# Varying an antibody Fv against a thioredoxin family protein

Target, a thioredoxin family protein from Bacteroidota: MTTEMLQLTLDATASSKAILVYFFSDHCAPCQSLRPKVDALLKEEFPQMKLMLIDSEKHPEVTAHFQVFANPTLLVYFEGHEHYRLSKYVSIPQLETAVERPYSLLFDN

Starting antibody Fv: VH: QVQLQQSGGGLVQPGGSMKIFCAASGFTNFPPYMDWVRQSPEKGLEWVAEIKKNYDDIETYYAESVKGRFTITRDDSKSRMSLQMNSLRAEDTGIYYCSGRKGKNIYWGQGTTVTVSS VL: DIQLTQTPLSLPVSLGDQASISCRSSQSVISSYSSNSLHWYLQKPGQSPKLLIYKASNRASGVPDRFSGSGSGTDFTLKISSVEAEDLGVYFCSQRLSGLTFGGGTKLEIK

Predicted complex (target, then binder):
């Protein structure tokens, strides 16, 4: 049986032109420090990219489905397809580099 | 070619109203963040208003000097932004530019002159 | 609001000279994601401003490499290594970290 959060996440990744799925937990200090920086980056530089937050401890069914093995993990989706995946020691320059070209082709072309 | 084309403007008496427009062409998507910036010899470049679209949310922001008198709107289906200016004052006189970002570049319209004079 | 102060207000040059324009902000323009939210524009007579440099040091598309930007936080510099006639006009810095504000402009003109 698909849970409500898993179904919402599957629907969001399938229907959104651009979405970042951010897996975190309250016990992940790097997640807590990175999260506001990711939010600011998307709002300022990639405003047409959605941000979806998944609490890995509350939703193990979602982490299992997407094969997420560490926090933080960021799944970069464009047009229903996972283009990139970033885990562990994620930096803002690394994320910006992963997103910039496919975002530009989709929205700035 | 990518272009912001402005229309409207002209002469208006103090206390009057005017609406100016900014239309985008050559953009795949109407820019999610759009601004009005005005220019006068006295004040230089001065931000006036901003309209942001983040997903389905639309937020508007105004400079203190125009708050309550000006209304910024957008129509993404027509790739157009508008500025309704009410209760106009002499200090609102200037060249009004629309501005929008596409990727790393920031495009500006050609400017339209608004003159508030009796 | 973040105030931007440009110096000089007027910069007379000969063609081929190096030119340097300063922009100082009243507070840091570094974003929470460690990017400088400071941009440079050129406005030629009768035209709208055109972007030259974004995020302090990145040239916009089509901008010649004689233009360079540097600085971080509160102090920024635009340099032109060898001034050409098409470079004449008024240069503005701007920031978008907190609101949108502009410097007062620097007029680059022939002496």
């Amino acid at each position: 049986m698909t849970t409500e959060m898993l179904q919402l996440t599957l629907d969001a990744t399938a229907s959104s032109k651009a979405i970042l799925v951010y897996f975190f937990s309250d016990h992940c200090a790097p997640c807590q420090s990175l999260r506001p920086k990711v939010d600011a980056l998307l709002k300022e530089e990639f405003p047409q990219m959605k941000l979806m937050l998944i609490d890995s401890e509350k939703h193990p069914e979602v982490t299992a489905h997407f094969q997420v093995f560490a926090n933080p993990t960021l799944l970069v989706y464009f047009e229903g397809h996972e283009h990139y995946r970033l885990s562990k020691y994620v930096s803002i320059p690394q994320l910006e580099t992963a997103v910039e070209r496919p975002y530009s082709l989709l929205f700035d072309n | 070619q990518v272009q912001l084309q402005q229309s409207g403007g002209g002469l208006v008496q103090p206390g009057g109203s005017m609406k100016i427009f900014c239309a985008a062409s050559g953009f795949t998507n109407f820019p999610p963040y759009m601004d009005w910036v005005r220019q006068s010899p006295e004040k230089g470049l001065e931000w006036v208003a901003e309209i942001k679209k983040n997903y389905d949310d639309i937020e508007t922001y105004y400079a203190e000097s125009v708050k309550g008198r000006f209304t910024i709107t957008r129509d993404d289906s027509k790739s157009r932004m508008s500025l309704q200016m009410n209760s106009l004052r002499a200090e609102d006189t200037g060249i009004y530019y629309c501005s929008g970002r596409k990727g790393k570049n920031i495009y500006w319209g050609q400017g339209t002159t608004v003159t508030v004079s009796s | 609001d973040i105030q931007l102060t440009q110096t000089p207000l007027s910069l007379p040059v000969s063609l081929g000279d190096q030119a340097s324009i300063s922009c100082r902000s009243s507070q840091s323009v570094i974003s929470s994601y460690s990017s400088n939210s400071l941009h440079w524009y050129l406005q030629k007579p009768g035209q709208s401003p055109k972007l030259l440099i974004y995020k302090a040091s990145n040239r916009a598309s089509g901008v010649p490499d004689r233009f360079s930007g540097s600085g971080s936080g509160t102090d920024f510099t635009l340099k032109i290594s060898s001034v050409e006639a098409e470079d004449l006009g008024v240069y503005f810095c701007s920031q978008r970290l907190s609101g949108l504000t502009f410097g007062g402009g620097t007029k680059l003109e022939i002496k």

The site spans the target's helix around K43, E44 and E45, the following stretch from P47 to K50, helical residues I92, E96 and E100, and the tail ending at N109. Binder residues are marked VH or VL and numbered sequentially along each chain; unmarked residues are the target's.

All structures and outcomes here are computed, not measured. The starting design is the first lead.

## VH Y55W

VH Y55, in CDR-H2, packs against K50. Does tryptophan here enhance binding?

Prediction: No, binding is essentially unaltered, and the lead stays. Tryptophan touches Q48 as well as K50, but the larger ring seems to add little.

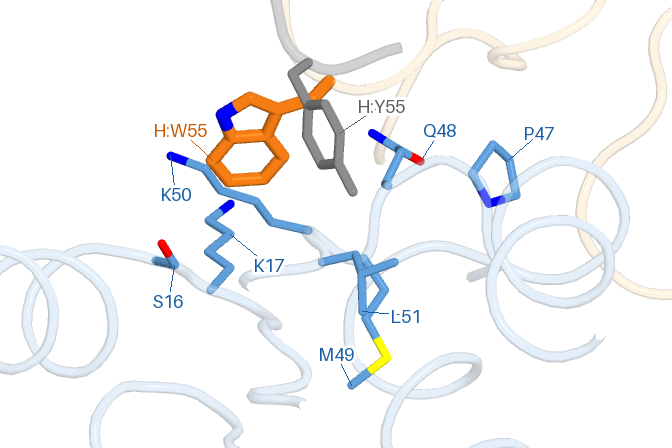
VH Y55W near Q48 and K50, with the old side chain gray, the new one orange and target residues blue. Dashes in these pictures mark polar contacts in a single prediction; the description keeps to bonds found in a majority of the models.

## VH N29I + VH Y55R

VH N29, in CDR-H1, hydrogen-bonds to the F107 backbone, and VH Y55 rests on K50. In what direction, if any, would these substitutions move binding?

Prediction: Downward, so the lead stays. Isoleucine packs on Q48 and F107, and arginine forms a salt bridge with D39. These may not repay the lost hydrogen bond and K50 packing.

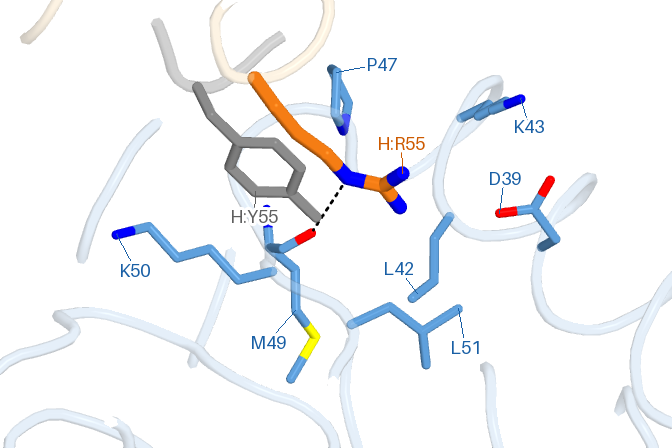
VH Y55R near D39, K43 and K50.

## VH G103D + VL K55D

The backbone of VH G103, in CDR-H3, hydrogen-bonds to D108. VL K55, in CDR-L2, forms salt bridges with E45 and E96. Does this pair favour or disfavour binding?

Prediction: It strongly disfavours binding and is dropped. No reliable pose emerges. Both aspartates would face acidic residues, so repulsion is plausible, though neither is tested alone.

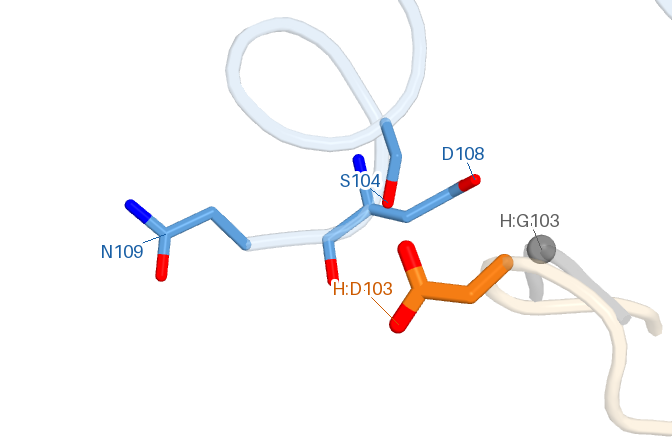
VH G103D near S104, D108 and N109, with the designs superimposed.

## VH N54R + VH Y55R

In CDR-H2, VH N54 hydrogen-bonds to the P47 backbone and VH Y55 contacts K50. Does binding rise with arginine at both?

Prediction: No, it falls sharply, and the lead stays. The Fv cannot be placed with confidence. Two long, positive side chains may fit poorly near K43 and K50.

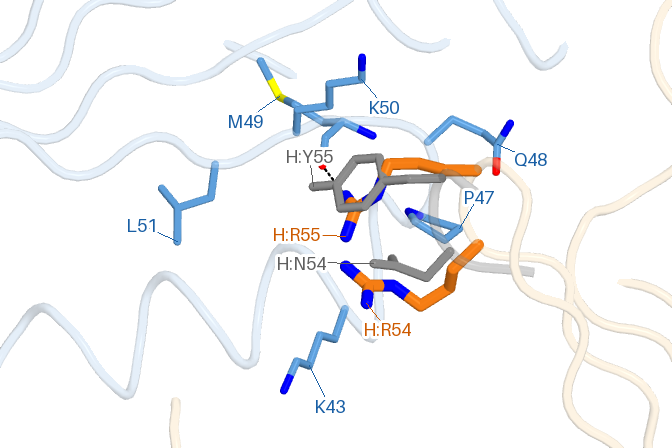
VH N54R + VH Y55R near K43, P47 and K50.

## VH P32F + VL Y33L

VH P32, in CDR-H1, sits against P47 and Q48. VL Y33, in CDR-L1, covers A40, L41, E44, E45 and I92 and hydrogen-bonds to E45. Is this variant stronger or weaker than the current lead?

Prediction: Much weaker, and it is dropped. Its pose is uncertain. Phenylalanine might crowd P47, leucine might cover too little of the helical patch, or both.

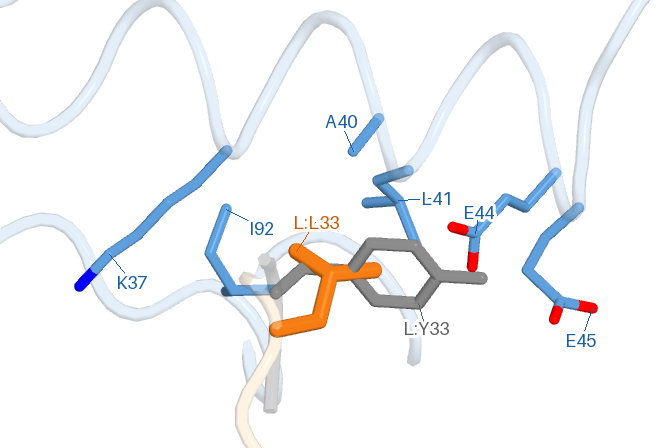
VL Y33L near A40, L41, E44, E45 and I92.

## VH Y55S + VL S32N

VH Y55 packs on K50, while VL S32, in CDR-L1, grazes P36, K37 and A40. Does this variant enhance binding?

Prediction: No, it reduces binding, so the lead stays. VH S55 touches Q48 and K50 and makes a backbone-to-backbone hydrogen bond with P47. VL N32 remains peripheral, and VH Y33 trades packing on K43 for E44. These contacts do not clearly explain the decline.

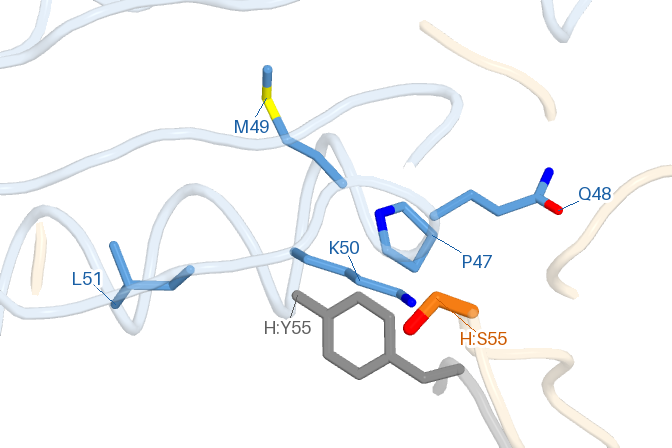
VH Y55S near P47, Q48 and K50.

## VH N54P

VH N54 hydrogen-bonds to the P47 backbone. Which way, if any, would proline move binding?

Prediction: Upward, and this variant becomes the current lead. Proline gives up the hydrogen bond and packs on P47, while VH Y55 gains contact with Q48. The rigid ring may hold CDR-H2 in a shape that suits this target loop.

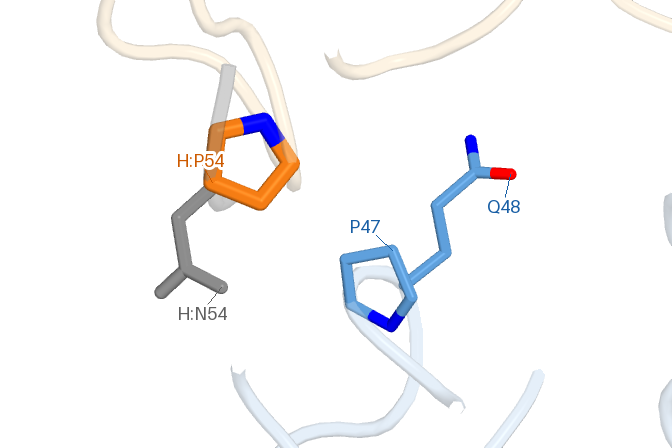
VH N54P beside P47 and Q48.

## VH Y33N + VH Y55L

VH Y33, in CDR-H1, hydrogen-bonds to the K43 backbone and packs on P47. VH Y55 now lies along Q48, M49 and K50, hydrogen-bonding to the last two backbones. Does replacing both favour or disfavour binding?

Prediction: It does neither, and the lead stays. Asparagine only brushes P47, while leucine keeps the packing on Q48 and K50. The tyrosines' hydrogen bonds appear dispensable here.

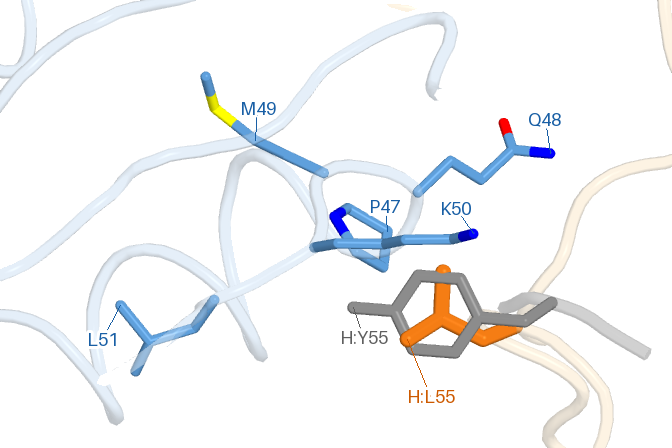
VH Y55L near Q48, M49 and K50.

## VH P32S + VL R96Y

VH P32 packs on P47 and Q48, and VL R96, in CDR-L3, makes marginal contact with E44. Does binding rise after these substitutions?

Prediction: No, it falls steeply, and the pair is dropped. No dependable pose is found. Serine may loosen CDR-H1, though losing a positive charge near E44 could also matter.

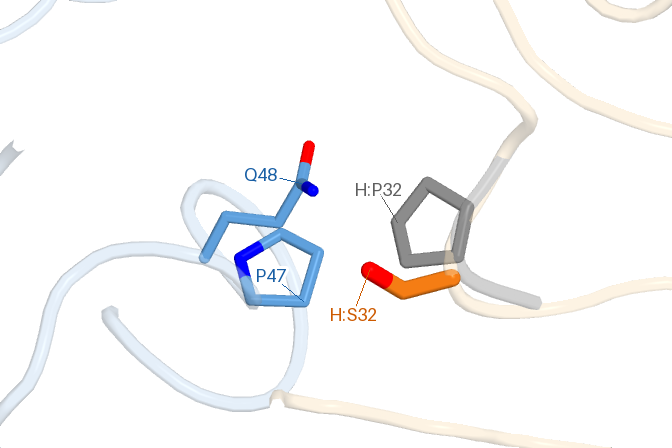
VH P32S near P47 and Q48, with the designs superimposed.

## VH Y55R

VH Y55 packs along Q48 to K50 and hydrogen-bonds to the backbone there. With arginine as the only substitution, is the variant stronger or weaker than the current lead?

Prediction: Much weaker, so the lead stays. The pose is unresolved. Arginine is harmful by itself in this background, perhaps because its charge sits beside K50, where uncharged tryptophan and leucine are tolerated.

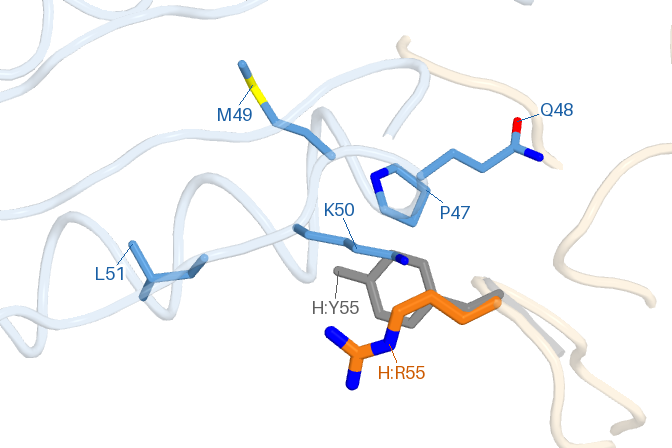
VH Y55R near Q48, M49 and K50, with the designs superimposed.

## VH T28K + VH K102Q

VH T28, in CDR-H1, touches N109 and hydrogen-bonds to its backbone. VH K102, in CDR-H3, packs on D108. Does this variant enhance binding?

Prediction: Yes, it enhances binding and becomes the current lead. VH K28 hydrogen-bonds to the L105 backbone and, through its own backbone, to N109. VH Q102 packs on F107 and hydrogen-bonds to its backbone and to N109. VH V2 also reaches N109, and VH R101 swaps its hydrogen bond to the E44 backbone for a salt bridge with that residue. A firmer hold on the tail probably helps, but the credit cannot be divided.

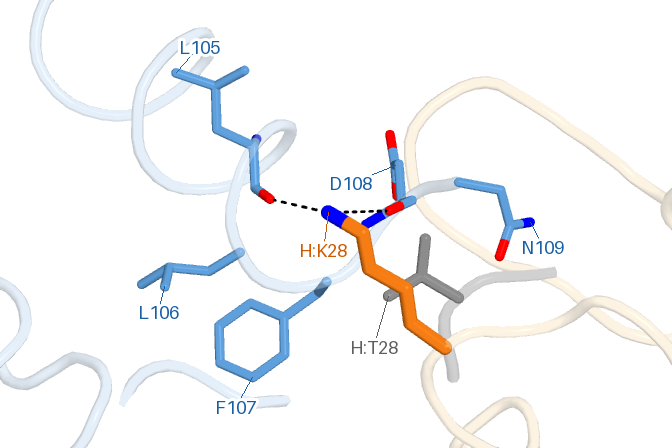
VH T28K beside the tail from L105 to N109.

## VH K28R + VH P32E

VH K28 hydrogen-bonds to L105 and N109, and VH P32 rests on Q48. In what direction, if any, would this pair move binding?

Prediction: Sharply downward, and the lead stays. No trustworthy pose results. Arginine preserves the charge, so replacing proline is the likelier cause, though this is not isolated.

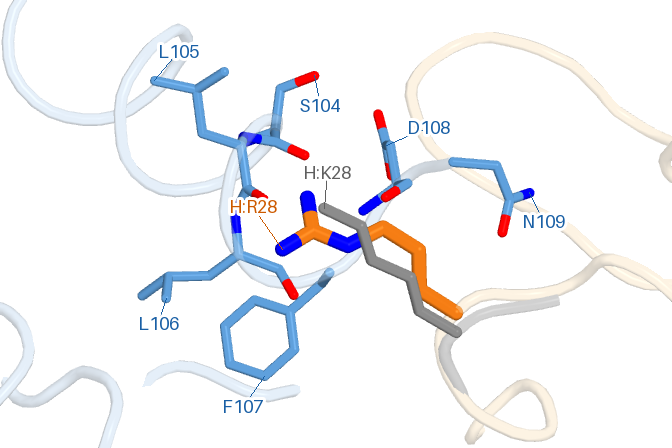
VH K28R near L105 and N109, with the designs superimposed.

## VH G103N + VH Y107H

In CDR-H3, the VH G103 backbone hydrogen-bonds to D108, and VH Y107 skims N109. Do these substitutions favour or disfavour binding?

Prediction: They do neither and are not kept. VH N103 hydrogen-bonds to S104 and D108, VH N105 also bonds to D108, and histidine stays marginal. VL Y33 loses its packing on E44. The new bonds may merely replace bonds to water.

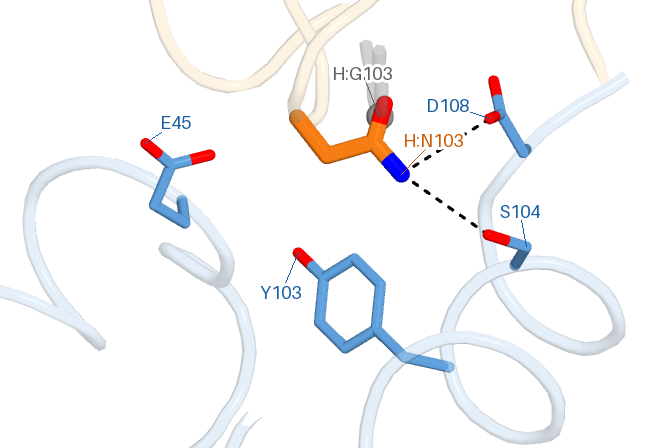
VH G103N near S104 and D108.

## VH P32D

VH P32 packs against Q48. Does binding rise with aspartate here?

Prediction: No, it falls markedly, and the lead stays. Aspartate forms a salt bridge with K50, but the Fv shifts. VH E50 pairs with K43, VH K52 pairs with D39 and VH Y55 touches A12, while VH V2 and VH K28 lose their tail contacts. Proline probably maintains the loop shape behind the original pose, which fits all the variants tried here.

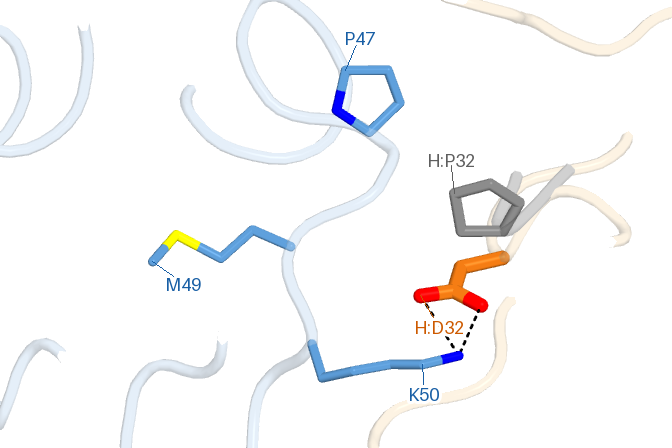
VH P32D near P47, M49 and K50, with the designs superimposed.

## VH P54N

VH P54 packs on P47. Is a variant restoring asparagine stronger or weaker than the current lead?

Prediction: Weaker, so proline stays. Asparagine hardly reaches K43 or P47. New hydrogen bonds from VH Y55 to S16 and from VH R101 to the E44 backbone apparently do not compensate. Proline is thus preferred in both backgrounds.

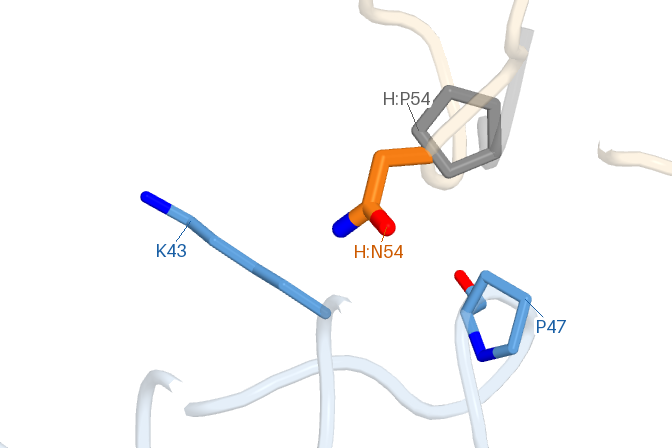
VH P54N near K43 and P47.

## VH Q102N + VL Y33W

VH Q102 engages F107 and N109. VL Y33 covers A40, L41, E44, E45 and I92, with a hydrogen bond to E45. Does this variant enhance binding?

Prediction: Yes, it enhances binding and becomes the current lead. VH N102 packs on P47 and Y103 and hydrogen-bonds to Q48 and Y103. Tryptophan loses E45 but covers the rest of the patch. New hydrogen bonds link the VH N29 backbone to N109, the VH P54 backbone to Q48, and VH N105 to D108. The shorter amide may fit better, or the larger ring may bury more nonpolar surface; neither is tested alone.

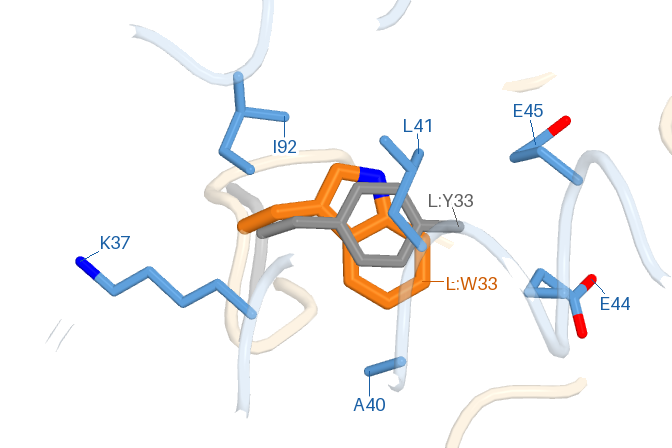
VL Y33W near A40, L41, E44 and I92.

## VH K104H

VH K104, in CDR-H3, forms a salt bridge with E100. Which way, if any, would histidine move binding?

Prediction: It stays about level, and the lead is unchanged. Histidine makes no consistent target contact. VH Y33 gains packing on K43, while hydrogen bonds from VH P54 to Q48 and VH Y107 to N109 disappear. The salt bridge seems to contribute little.

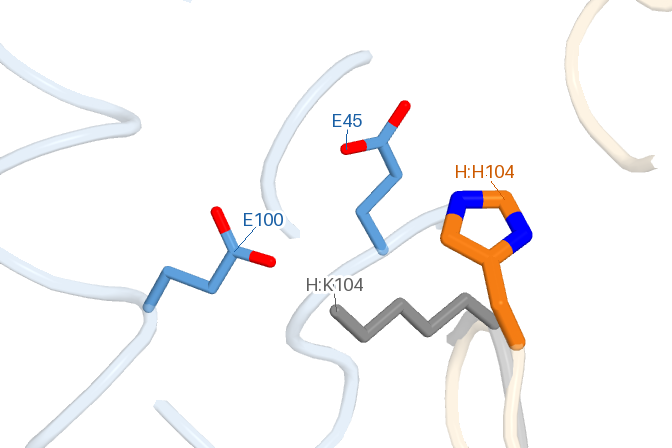
VH K104H near E45 and E100.

## The resulting design

The best design carries VH T28K + VH N54P + VH K102N + VL Y33W. It is predicted to bind far better than the start, with a confidently modelled interface.

Its sequences: VH: QVQLQQSGGGLVQPGGSMKIFCAASGFKNFPPYMDWVRQSPEKGLEWVAEIKKPYDDIETYYAESVKGRFTITRDDSKSRMSLQMNSLRAEDTGIYYCSGRNGKNIYWGQGTTVTVSS VL: DIQLTQTPLSLPVSLGDQASISCRSSQSVISSWSSNSLHWYLQKPGQSPKLLIYKASNRASGVPDRFSGSGSGTDFTLKISSVEAEDLGVYFCSQRLSGLTFGGGTKLEIK

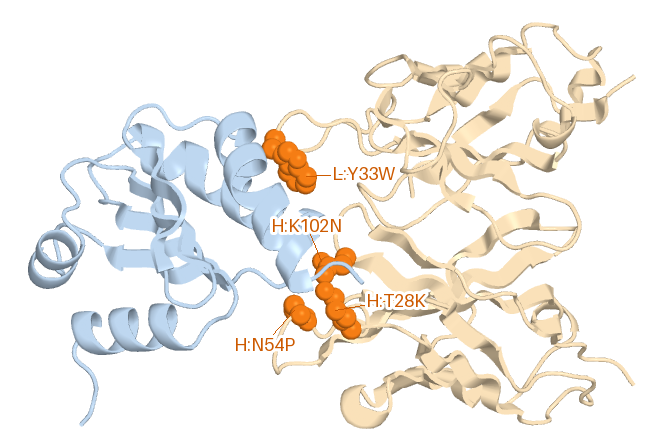
The final complex, with the target pale blue, the binder pale orange and side chains that differ from the start as orange spheres.

## What this target wants from a binder

At the P47–Q48 loop, the predictions favour proline at both VH 32 and VH 54, the preferences best supported by single substitutions. Beside them, VH 55 suits a sizeable uncharged side chain against Q48 and K50.

They also favour hydrogen bonds to the target's tail from VH K28 and VH N29, a short amide at VH 102 reaching Q48 and Y103, and a large aromatic at VL 33 over A40, L41 and I92. Positive charges at VH R101 and VL K55 complement E44, E45 and E96. Support for these choices comes from paired substitutions or modelled contacts alone. VH 104 appears more permissive.

The predictions argue against replacing VH P32, putting arginine at VH 55, and placing aspartates together at VH 103 and VL 55. An added salt bridge or hydrogen bond does not by itself improve predicted binding, especially when the tail contacts are lost.